# Editing a nanobody against ribosomal protein uL18

A binder at this site on bacterial uL18, a protein of the large ribosomal subunit, faces a mixed surface. It has to cover exposed strands where hydrophobic and polar side chains sit together, while accommodating lysines on the surrounding loops and helix. Nothing was measured in a lab, so every structure and outcome here is a computed prediction.

Target: MRKARKKRPIKSSKDRLRLSIYKSNTNLYAQVIDDEKMITVLGVNSKKHKKGNKVEDARELGKVVAEKAKSAGVSKVVYDRGGKTYKGRIKAFAEAARENGLIF

Starting nanobody: QVQLVESGGGSVQAGGSLRLSCAASGSTGSSLRMGWFRQAPGKEREGVAALYIRLNSKYYADSVKGRFTVSLDNAKNTVYLQMNSLKPEDTALYYCAAAAVPSEYYTYENPKQYWGQGTQVTVSA

In silico complex, binder last:
């Protein structure tokens, strides 16, 4: 496999905080981060939001993160997949978040 | 409750190296971020380096990238900041900081921030 080219770091900006996601074998973790201040504004994980399969769990988590972001006054983000391919849980999470109002 | 104690600060000439340590104690089981901030006299505190636990990632301010390395020793519950190729501009009070939540929380907003008291780093020309 070709070594992945080092991509430019995905950073938040004044208009868009960073929605960073980490996929473990059984769970999905996400944080909304202000990189300029190095703070986490909010975070979610899939341990409480199980719907039966991992893709459905990811979709539910996307809904939850969008609702929490709205409550925290965050409408726009940049999606940081941590190098993961846009498919499966990564895609399902993003689509649900967009469907529920998060702009990215 | 998280308690953070920094050590390893001191004076060094430009080009030198220092290693800061931050020993964490108390309830640290749900740390989201462990990191280092610094504040020079007359300036706002700025983030230097962070480990985003649960995201398995690290972040560095542009001004220190390539020179500083943050790492974690889980056995000692200690975060390190290795500072190489030090410049006078790195002179500041360095703070260890943690963002943490109780382990049972599955959603959270504005995690509790915990700060150490700081360790002075002085880099002479």
């Amino acid at each position: 496999m070709r070594k992945a080219r080092k991509k430019r770091p995905i950073k938040s900006s004044k208009d868009r905080l960073r929605l960073s996601i980490y996929k473990s074998n059984t769970n999905l973790y996400a944080q909304v981060i202000d990189d300029e201040k190095m703070i986490t504004v909010l975070g979610v994980n899939s341990k409480k939001h199980k719907k039966g399969n991992k893709v459905e769990d990811a979709r539910e988590l996307g809904k939850v993160v969008a609702e929490k972001a709205k409550s925290a006054g965050v409408s726009k983000v940049v999606y940081d997949r941590g190098g993961k391919t846009y498919k499966g849980r990564i895609k399902a999470f993003a689509e649900a978040a967009r469907e529920n109002g998060l702009i990215f | 409750q998280v308690q953070l104690v920094e050590s390893g600060g001191g004076s060094v000439q430009a080009g030198g190296s220092l290693r800061l340590s931050c020993a964490a104690s108390g309830s640290t089981g749900s740390s989201l971020r462990m990191g280092w901030f610094r504040q020079a006299p007359g300036k706002e505190r700025e983030g230097v380096a962070a480990l985003y636990i649960r995201l398995n990632s690290k972040y560095y301010a542009d001004s220190v990238k390539g020179r500083f390395t943050v790492s974690l020793d889980n056995a000692k519950n200690t975060v390190y900041l290795q500072m190489n190729s030090l410049k006078p501009e790195d002179t500041a009070l360095y703070y260890c900081a943690a963002a943490a939540v109780p382990s049972e929380y599955y959603t959270y907003e504005n995690p509790k921030q915990y700060w150490g008291q700081g360790t002075q780093v002085t880099v002479s020309a």

Numbering runs sequentially along each chain and follows no antibody scheme. Residues belong to the nanobody unless marked as the target's. At the start, CDR2 lay across the target's strands around Tyr22, Gln31 and Ile33, while CDR3 ran along target residues 40 to 45. A script chose the edits, applying each set to the best design so far.

## Design 1: Y52H, N56P, T107R

This variant was predicted to be a far worse binder than the starting design. In CDR2, Tyr52 had rested on target Ile33 and Asn56 on target Tyr22, while Thr107 in CDR3 touched target Val44. Proline restricts a loop's backbone, and arginine adds positive charge near a lysine-rich surface. Either could have mattered, but the model found no reliable pose to examine.

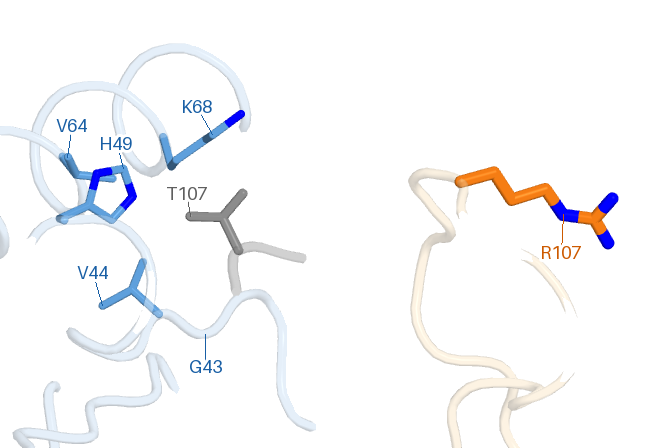
T107R overlaid on the earlier pose near target Val44, Val64 and Lys68, with the old side chain gray, the new one orange and target residues blue. In every panel, a dashed line is a polar contact in that particular model; only those that persist from model to model count as bonds in the text.

## Design 2: L55Y, Y105Q, N110L

Predicted affinity came out far behind that of the starting design. Leu55 in CDR2 had nestled against target Ser20, Ile21 and Gln31, where tyrosine may be too bulky. In CDR3, Tyr105 had only grazed target Asn45, and Asn110 had made a backbone hydrogen bond with target Val41. The new complex was too uncertain to single out a cause.

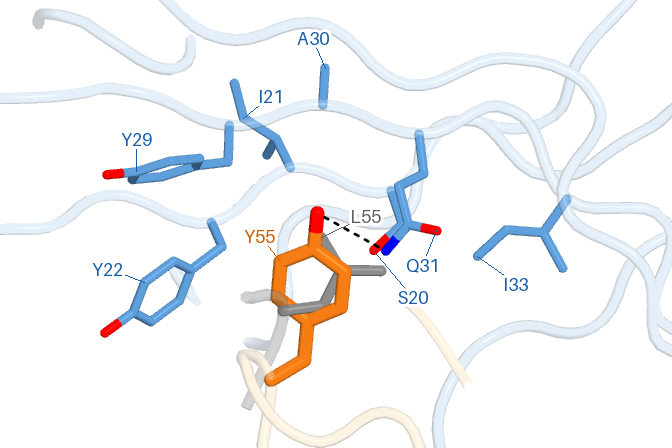
L55Y beside target Ser20, Ile21, Tyr22 and Gln31.

## Design 3: Y52F, L55I

These edits were expected to leave the nanobody much less able to bind. Both were conservative, removing the hydroxyl from the ring on target Ile33 and moving the branch point of the side chain against target Ser20, Ile21 and Gln31. Even so, no dependable pose emerged, which suggests that at least one position needs more than hydrophobicity.

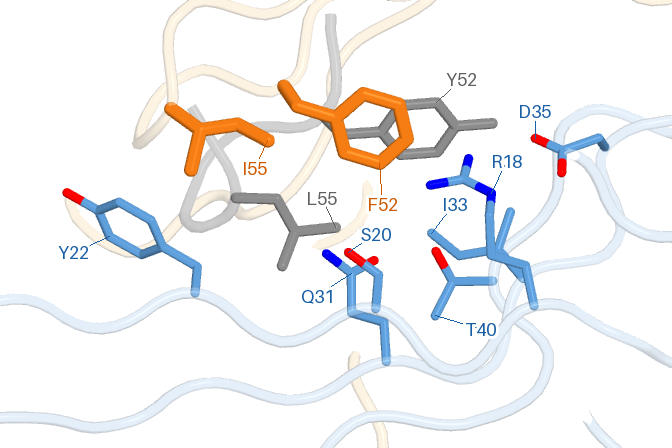
Y52F and L55I near target Ser20, Gln31 and Ile33.

## Design 4: L32M, Y59N, Y108D

This variant was predicted to be a better binder than the starting design. Leu32 in CDR1 had hardly reached target Gln31. The longer, flexible Met32 lay against target Gln31, Thr40 and Gly43, and its backbone hydrogen-bonded to that glutamine. In CDR2, Asn59 traded tyrosine's packing on target Lys11, Asp35 and Met38 for a hydrogen bond to the lysine.

In CDR3, Tyr108 had covered target Leu42 and Gly43, with a backbone hydrogen bond to the glycine. Asp108 instead formed a salt bridge with target Lys48. Elsewhere, Thr107 gained a backbone hydrogen bond to target Lys68, while Asp62 lost its salt bridge with target Lys11 and Tyr106 its backbone bond with target Asn45. Fuller packing and charge pairing plausibly both helped, though no edit was isolated. All three were carried forward.

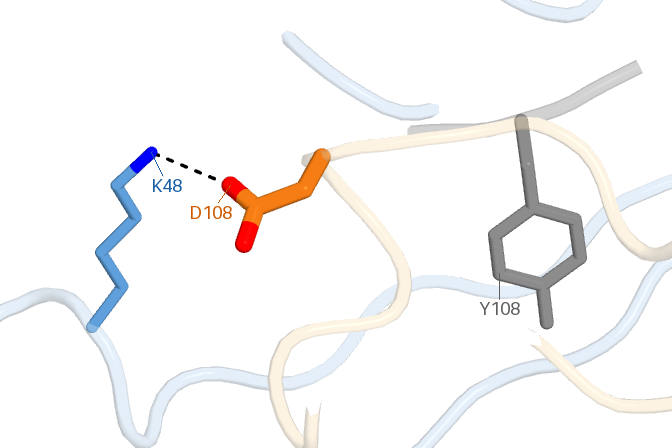
Y108D and target Lys48, with the old binder overlaid on the new pose.

## Design 5: R33H, Y52G, Y105K

Predicted affinity fell far below that of design 4, the best design so far. Arg33 in CDR1 had hydrogen-bonded to the backbone of target Met38. Glycine removed the ring covering target Ile33, and lysine replaced a tyrosine that now leaned on target Lys48. Lost packing and charge repulsion are reasonable guesses, with no trustworthy pose to confirm them.

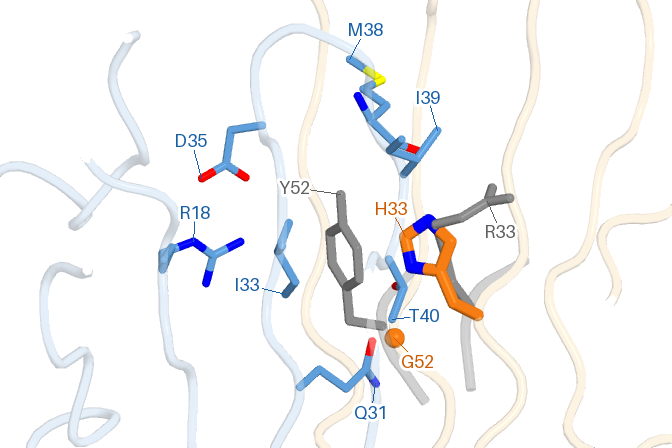
R33H and Y52G overlaid on the earlier pose near target Ile33, Met38 and Thr40.

## Design 6: Y105R, Y106I

The pair was expected to weaken binding greatly relative to design 4, and the model could not place the nanobody with confidence. Tyr105 had rested on target Lys48, an unwelcoming neighbor for arginine. Tyr106 had spread across target Gly43, Val44 and Asn45, a stretch that a flat ring may cover better than branched isoleucine.

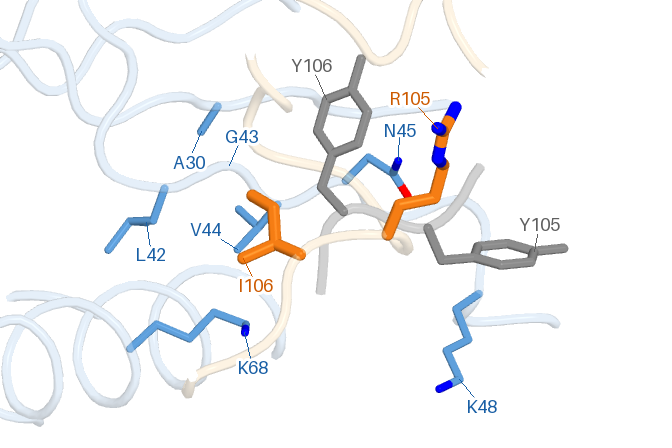
Y106I and Y105R overlaid on the earlier pose near target Gly43, Asn45 and Lys48.

## Design 7: M32V, N59L

This variant was predicted to be a far worse binder than design 4. Val32 kept the contacts with target Gln31 and Thr40 but fell short of target Gly43. Leu59 settled against target Asp35 and Met38, giving up the hydrogen bond to target Lys11. In CDR3, Tyr106 picked up target Leu61 while Thr107 left target Val64. Shorter reach at 32 and a nonpolar group among charges at 59 may both have contributed.

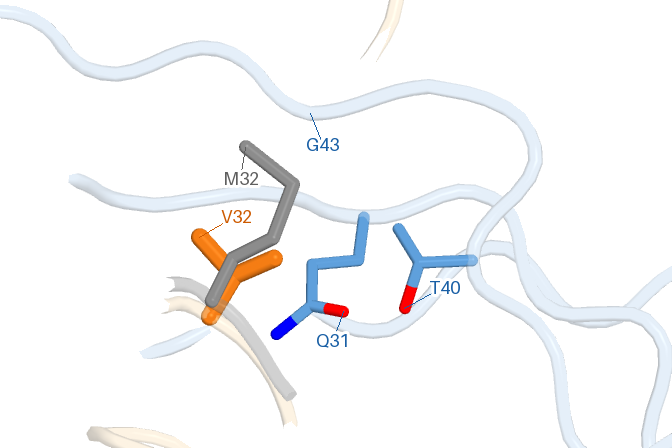
M32V beside target Gln31, Thr40 and Gly43.

## Design 8: Y52L, Y105F, E109S

Computed affinity came out far behind design 4, without a credible pose. Leucine replaced the ring on target Ile33, and phenylalanine removed the hydroxyl from the ring on target Lys48. Glu109 in CDR3 had only brushed target Lys68, though its negative charge may have been useful nearby.

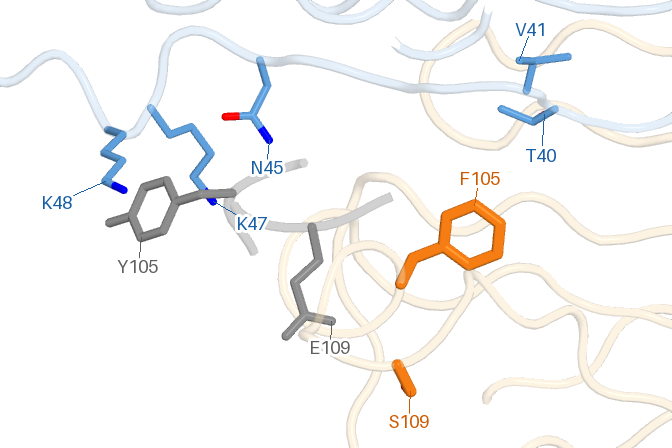
Y105F and E109S overlaid on the earlier pose near target Val41, Asn45 and Lys48.

## Design 9: R33M, N59D

These edits were expected to leave the nanobody better able to bind than design 4. Met33 gave up arginine's hydrogen bond to the backbone of target Met38 and only skimmed that residue and target Thr40. Asp59 turned the hydrogen bond with target Lys11 into a salt bridge and also touched target Met38, despite lying near the like charge of target Asp35.

Lys65 no longer sat close to target Lys11. In CDR3, Glu104 gained packing on target Lys47, and new hydrogen bonds joined Tyr106 to target Lys68 and Thr107 to target Asn45. Met32 lost its packing on target Gln31, as did Leu55 on target Tyr22. Both edits made the nanobody more negative, which probably suits this basic surface, though their shares cannot be separated. Both were carried forward.

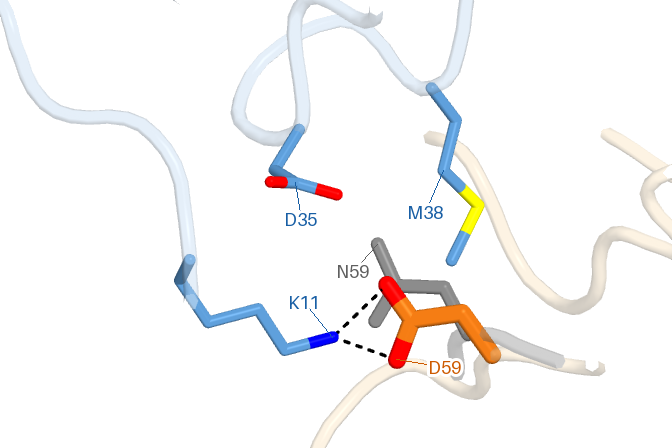
N59D among target Lys11, Asp35 and Met38.

## Design 10: A50V, Y105F, Y106N

This variant was predicted to be a much poorer binder than design 9, now the best design so far. Ala50 in CDR2 had sat against target Met38, where valine might crowd. Tyr105 had lain on target Lys47 and Lys48, and Tyr106 on target residues 43 to 45, which the smaller asparagine would presumably cover less well. Where the variant would sit remained unresolved.

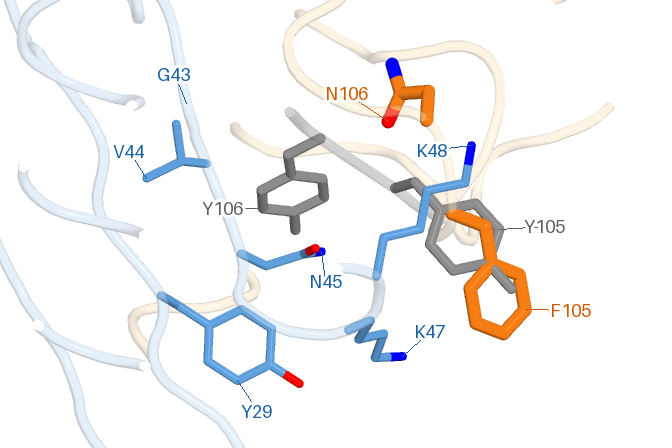
Y106N and Y105F overlaid on the earlier pose near target Asn45, Lys47 and Lys48.

## Design 11: Y52H, L55G, D108N

Predicted affinity trailed design 9 by a wide margin. Histidine put a smaller, more polar ring by target Ile33, and glycine removed the side chain touching target Ser20, Ile21, Tyr29 and Gln31. Asparagine neutralized the charge paired with target Lys48. Any of these could explain why no convincing complex formed in the model.

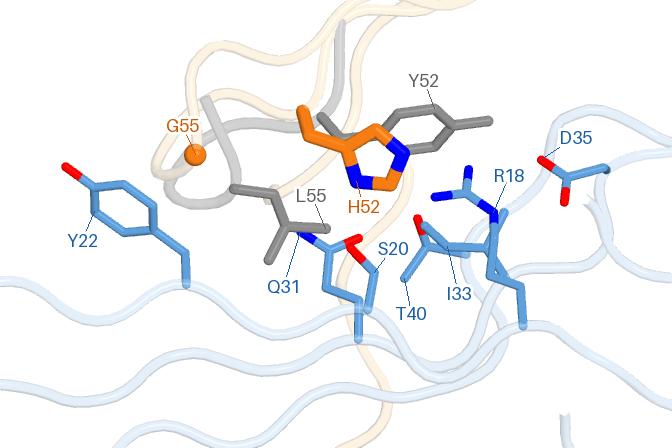
L55G and Y52H overlaid on the earlier pose near target Ser20, Gln31 and Ile33.

## Design 12: D59L, E104M, Y105F

These edits were expected to leave the nanobody far less able to bind than design 9. Asp59 had paired with target Lys11, and Glu104 in CDR3 with target Lys47, beside the ring of Tyr105. Leucine and methionine cannot form salt bridges, so the loss of both is a plausible cause, although the pose was too doubtful to check.

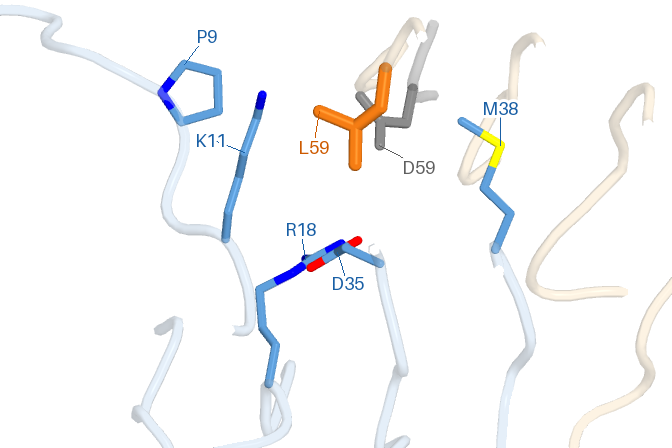
D59L near target Lys11, Asp35 and Met38.

## Design 13: A99L, N110Y

This variant was predicted to bind far worse than design 9 and had no well-defined pose. Both edits enlarged CDR3 side chains. Ala99 had made only glancing contact with target Thr40, and Asn110 had hydrogen-bonded to target Lys68. Crowding or the loss of that bond may have been responsible.

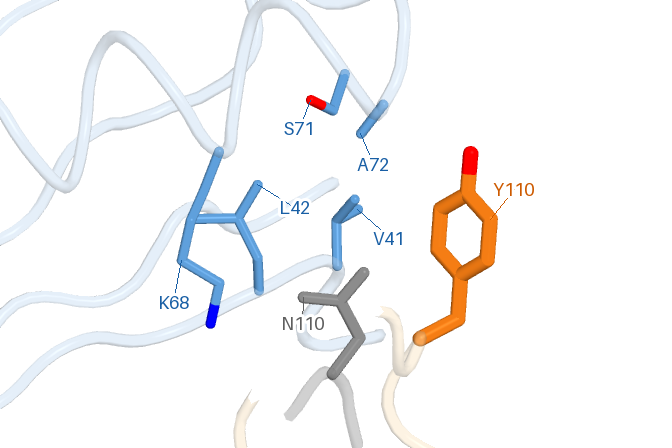
N110Y overlaid on the earlier pose near target Leu42, Lys68 and Ser71.

## Design 14: Y105W, Y106F

Modelled affinity came out far behind design 9, and placement was uncertain. Both positions stayed aromatic, with a larger ring at 105, which had faced target Lys47 and Lys48, and no hydroxyl at 106, which had covered target residues 43 to 45. The earlier contacts do not explain so large a drop.

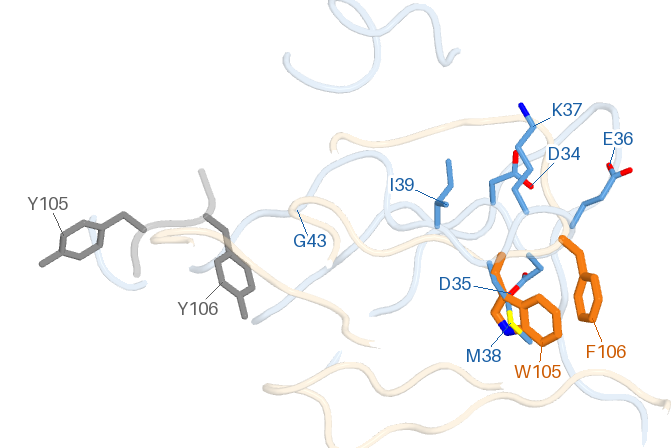
Y106F and Y105W overlaid on the earlier pose, with target Asp35, Lys37, Met38 and Gly43 among the residues drawn.

## Design 15: L55N, P111E

The pair was expected to reduce binding sharply from design 9. Leu55 had fitted among target Ser20, Ile21, Tyr29 and Gln31, and Pro111 in CDR3 had lain along target Thr40, Val41 and Leu42. Polar replacements may suit these packing sites poorly, and losing proline could loosen the loop. The model offered no firm pose.

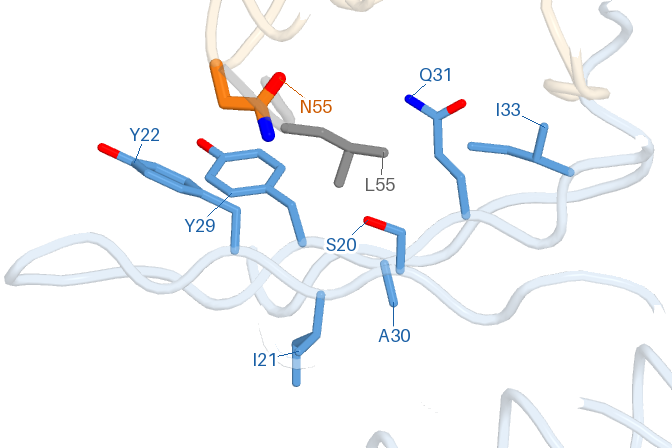
L55N overlaid on the earlier pose near target Ser20, Ile21, Tyr29 and Gln31.

## Design 16: Y52F, P111Y

This variant was predicted to be a far weaker binder than design 9, again with no reliable pose. The ring on target Ile33 lost its hydroxyl, and a bulky tyrosine replaced the compact proline against target residues 40 to 42. Together with design 15, this hints that proline's shape matters, though neither design changed it alone.

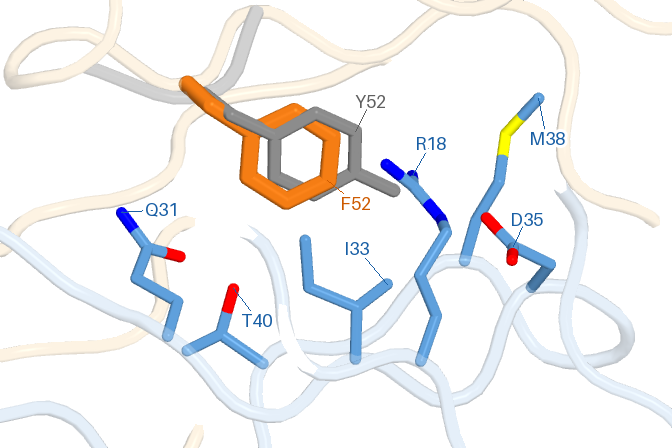
Y52F overlaid on the earlier pose near target Arg18, Ile33 and Asp35.

## Design 17: Y52F, Y105R, T107L

Predicted affinity landed far below design 9, and the complex could not be modelled with assurance. Besides removing the hydroxyl near target Ile33, the edits put a positive charge where Tyr105 had met target Lys47 and Lys48. Thr107 had touched target Val44 and Val64 and hydrogen-bonded to the backbone of target Asn45, a bond that leucine's side chain cannot make.

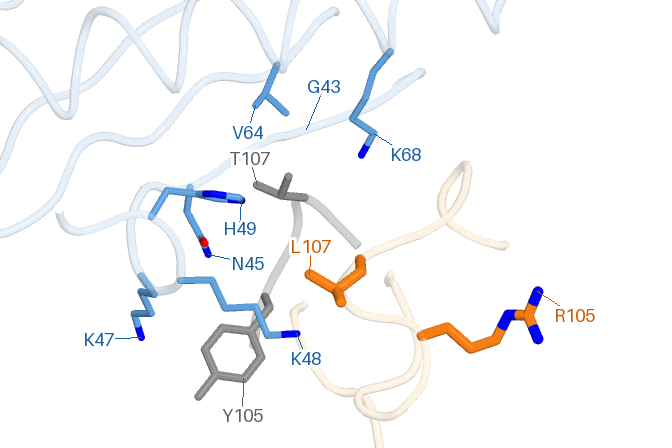
T107L and Y105R overlaid on the earlier pose near target Asn45, Lys47, Lys48 and Val64.

## Design 18: R54I, Y105F, N110F

These edits were expected to leave the nanobody less able to bind than design 9. In CDR2, Ile54 kept arginine's contact with target Tyr29, added target Tyr22 and removed a positive charge near target Lys47. Phe105 left target Lys47 and Lys48 and merely grazed target Asn45. Phe110 exchanged the hydrogen bond to target Lys68 for packing on target Leu42, Lys68, Ser71 and Ala72.

Tyr106 and Asp108 gained hydrogen bonds to target Gln31 and His49, respectively, but Ile53 and Glu104 lost backbone bonds to target Gln31 and Asn45. The added hydrophobic contact apparently did not make up for what was displaced.

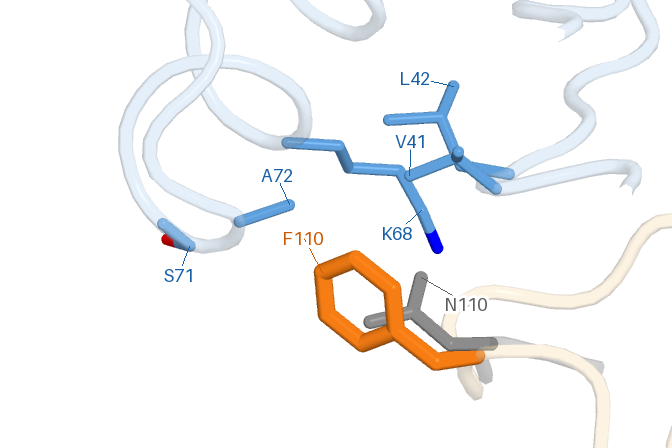
N110F beside target Leu42, Lys68, Ser71 and Ala72.

## Design 19: Y52Q, Y105V

This variant was predicted to be a far worse binder than design 9. It removed two rings, one from target Ile33 and one from target Lys47 and Lys48. Glutamine and valine probably cover those side chains less well, but no pose was secure enough to show it.

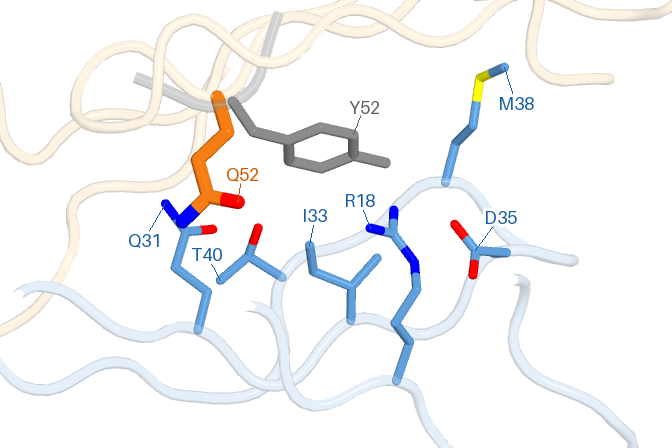
Y52Q overlaid on the earlier pose near target Gln31, Ile33 and Met38.

## The resulting nanobody

Design 9 was the best overall, differing from the start by L32M, R33M, Y59D and Y108D. It was predicted to bind far better than the starting nanobody, with moderate confidence in the modelled interface.

Final nanobody: QVQLVESGGGSVQAGGSLRLSCAASGSTGSSMMMGWFRQAPGKEREGVAALYIRLNSKDYADSVKGRFTVSLDNAKNTVYLQMNSLKPEDTALYYCAAAAVPSEYYTDENPKQYWGQGTQVTVSA

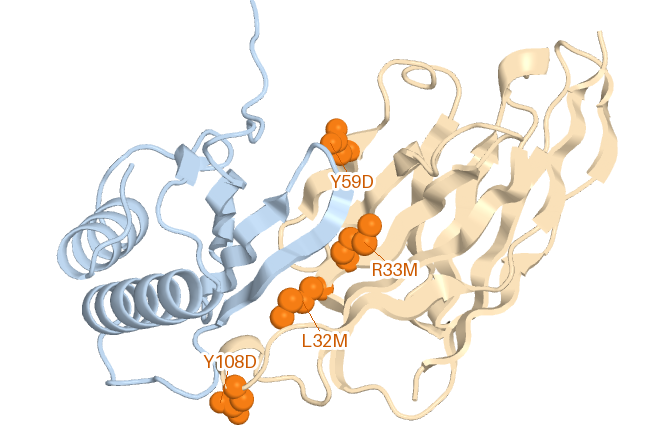
The whole final complex, with the target pale blue, the nanobody pale orange and the side chains that differ from the start as orange spheres.

## What this target wants from a binder

The predictions favor close packing on the target's strands, bordered by acidic partners for its lysines. Asp59, Glu104 and Asp108 paired with target Lys11, Lys47 and Lys48, respectively, and CDR3 residues 106, 107, 109 and 110 hydrogen-bonded to target Lys68.

For packing, they favor a long, flexible methionine at 32, tyrosine at 52 over target Ile33, and leucine at 55 against target Ser20, Ile21, Tyr29 and Gln31. Ala50 and framework Phe37 met target Met38. In CDR3, the preferred set was tyrosines at 105 and 106, a small polar threonine at 107 and proline at 111.

The predictions argue against leucine at 59, positive charge at 105 or 107, and large hydrophobic groups at 110. Every design that replaced Tyr52, Leu55, Tyr105, Tyr106 or Pro111 was also predicted to bind worse, even with conservative substitutions. Because edits always came in groups, these preferences remain inferences about each position.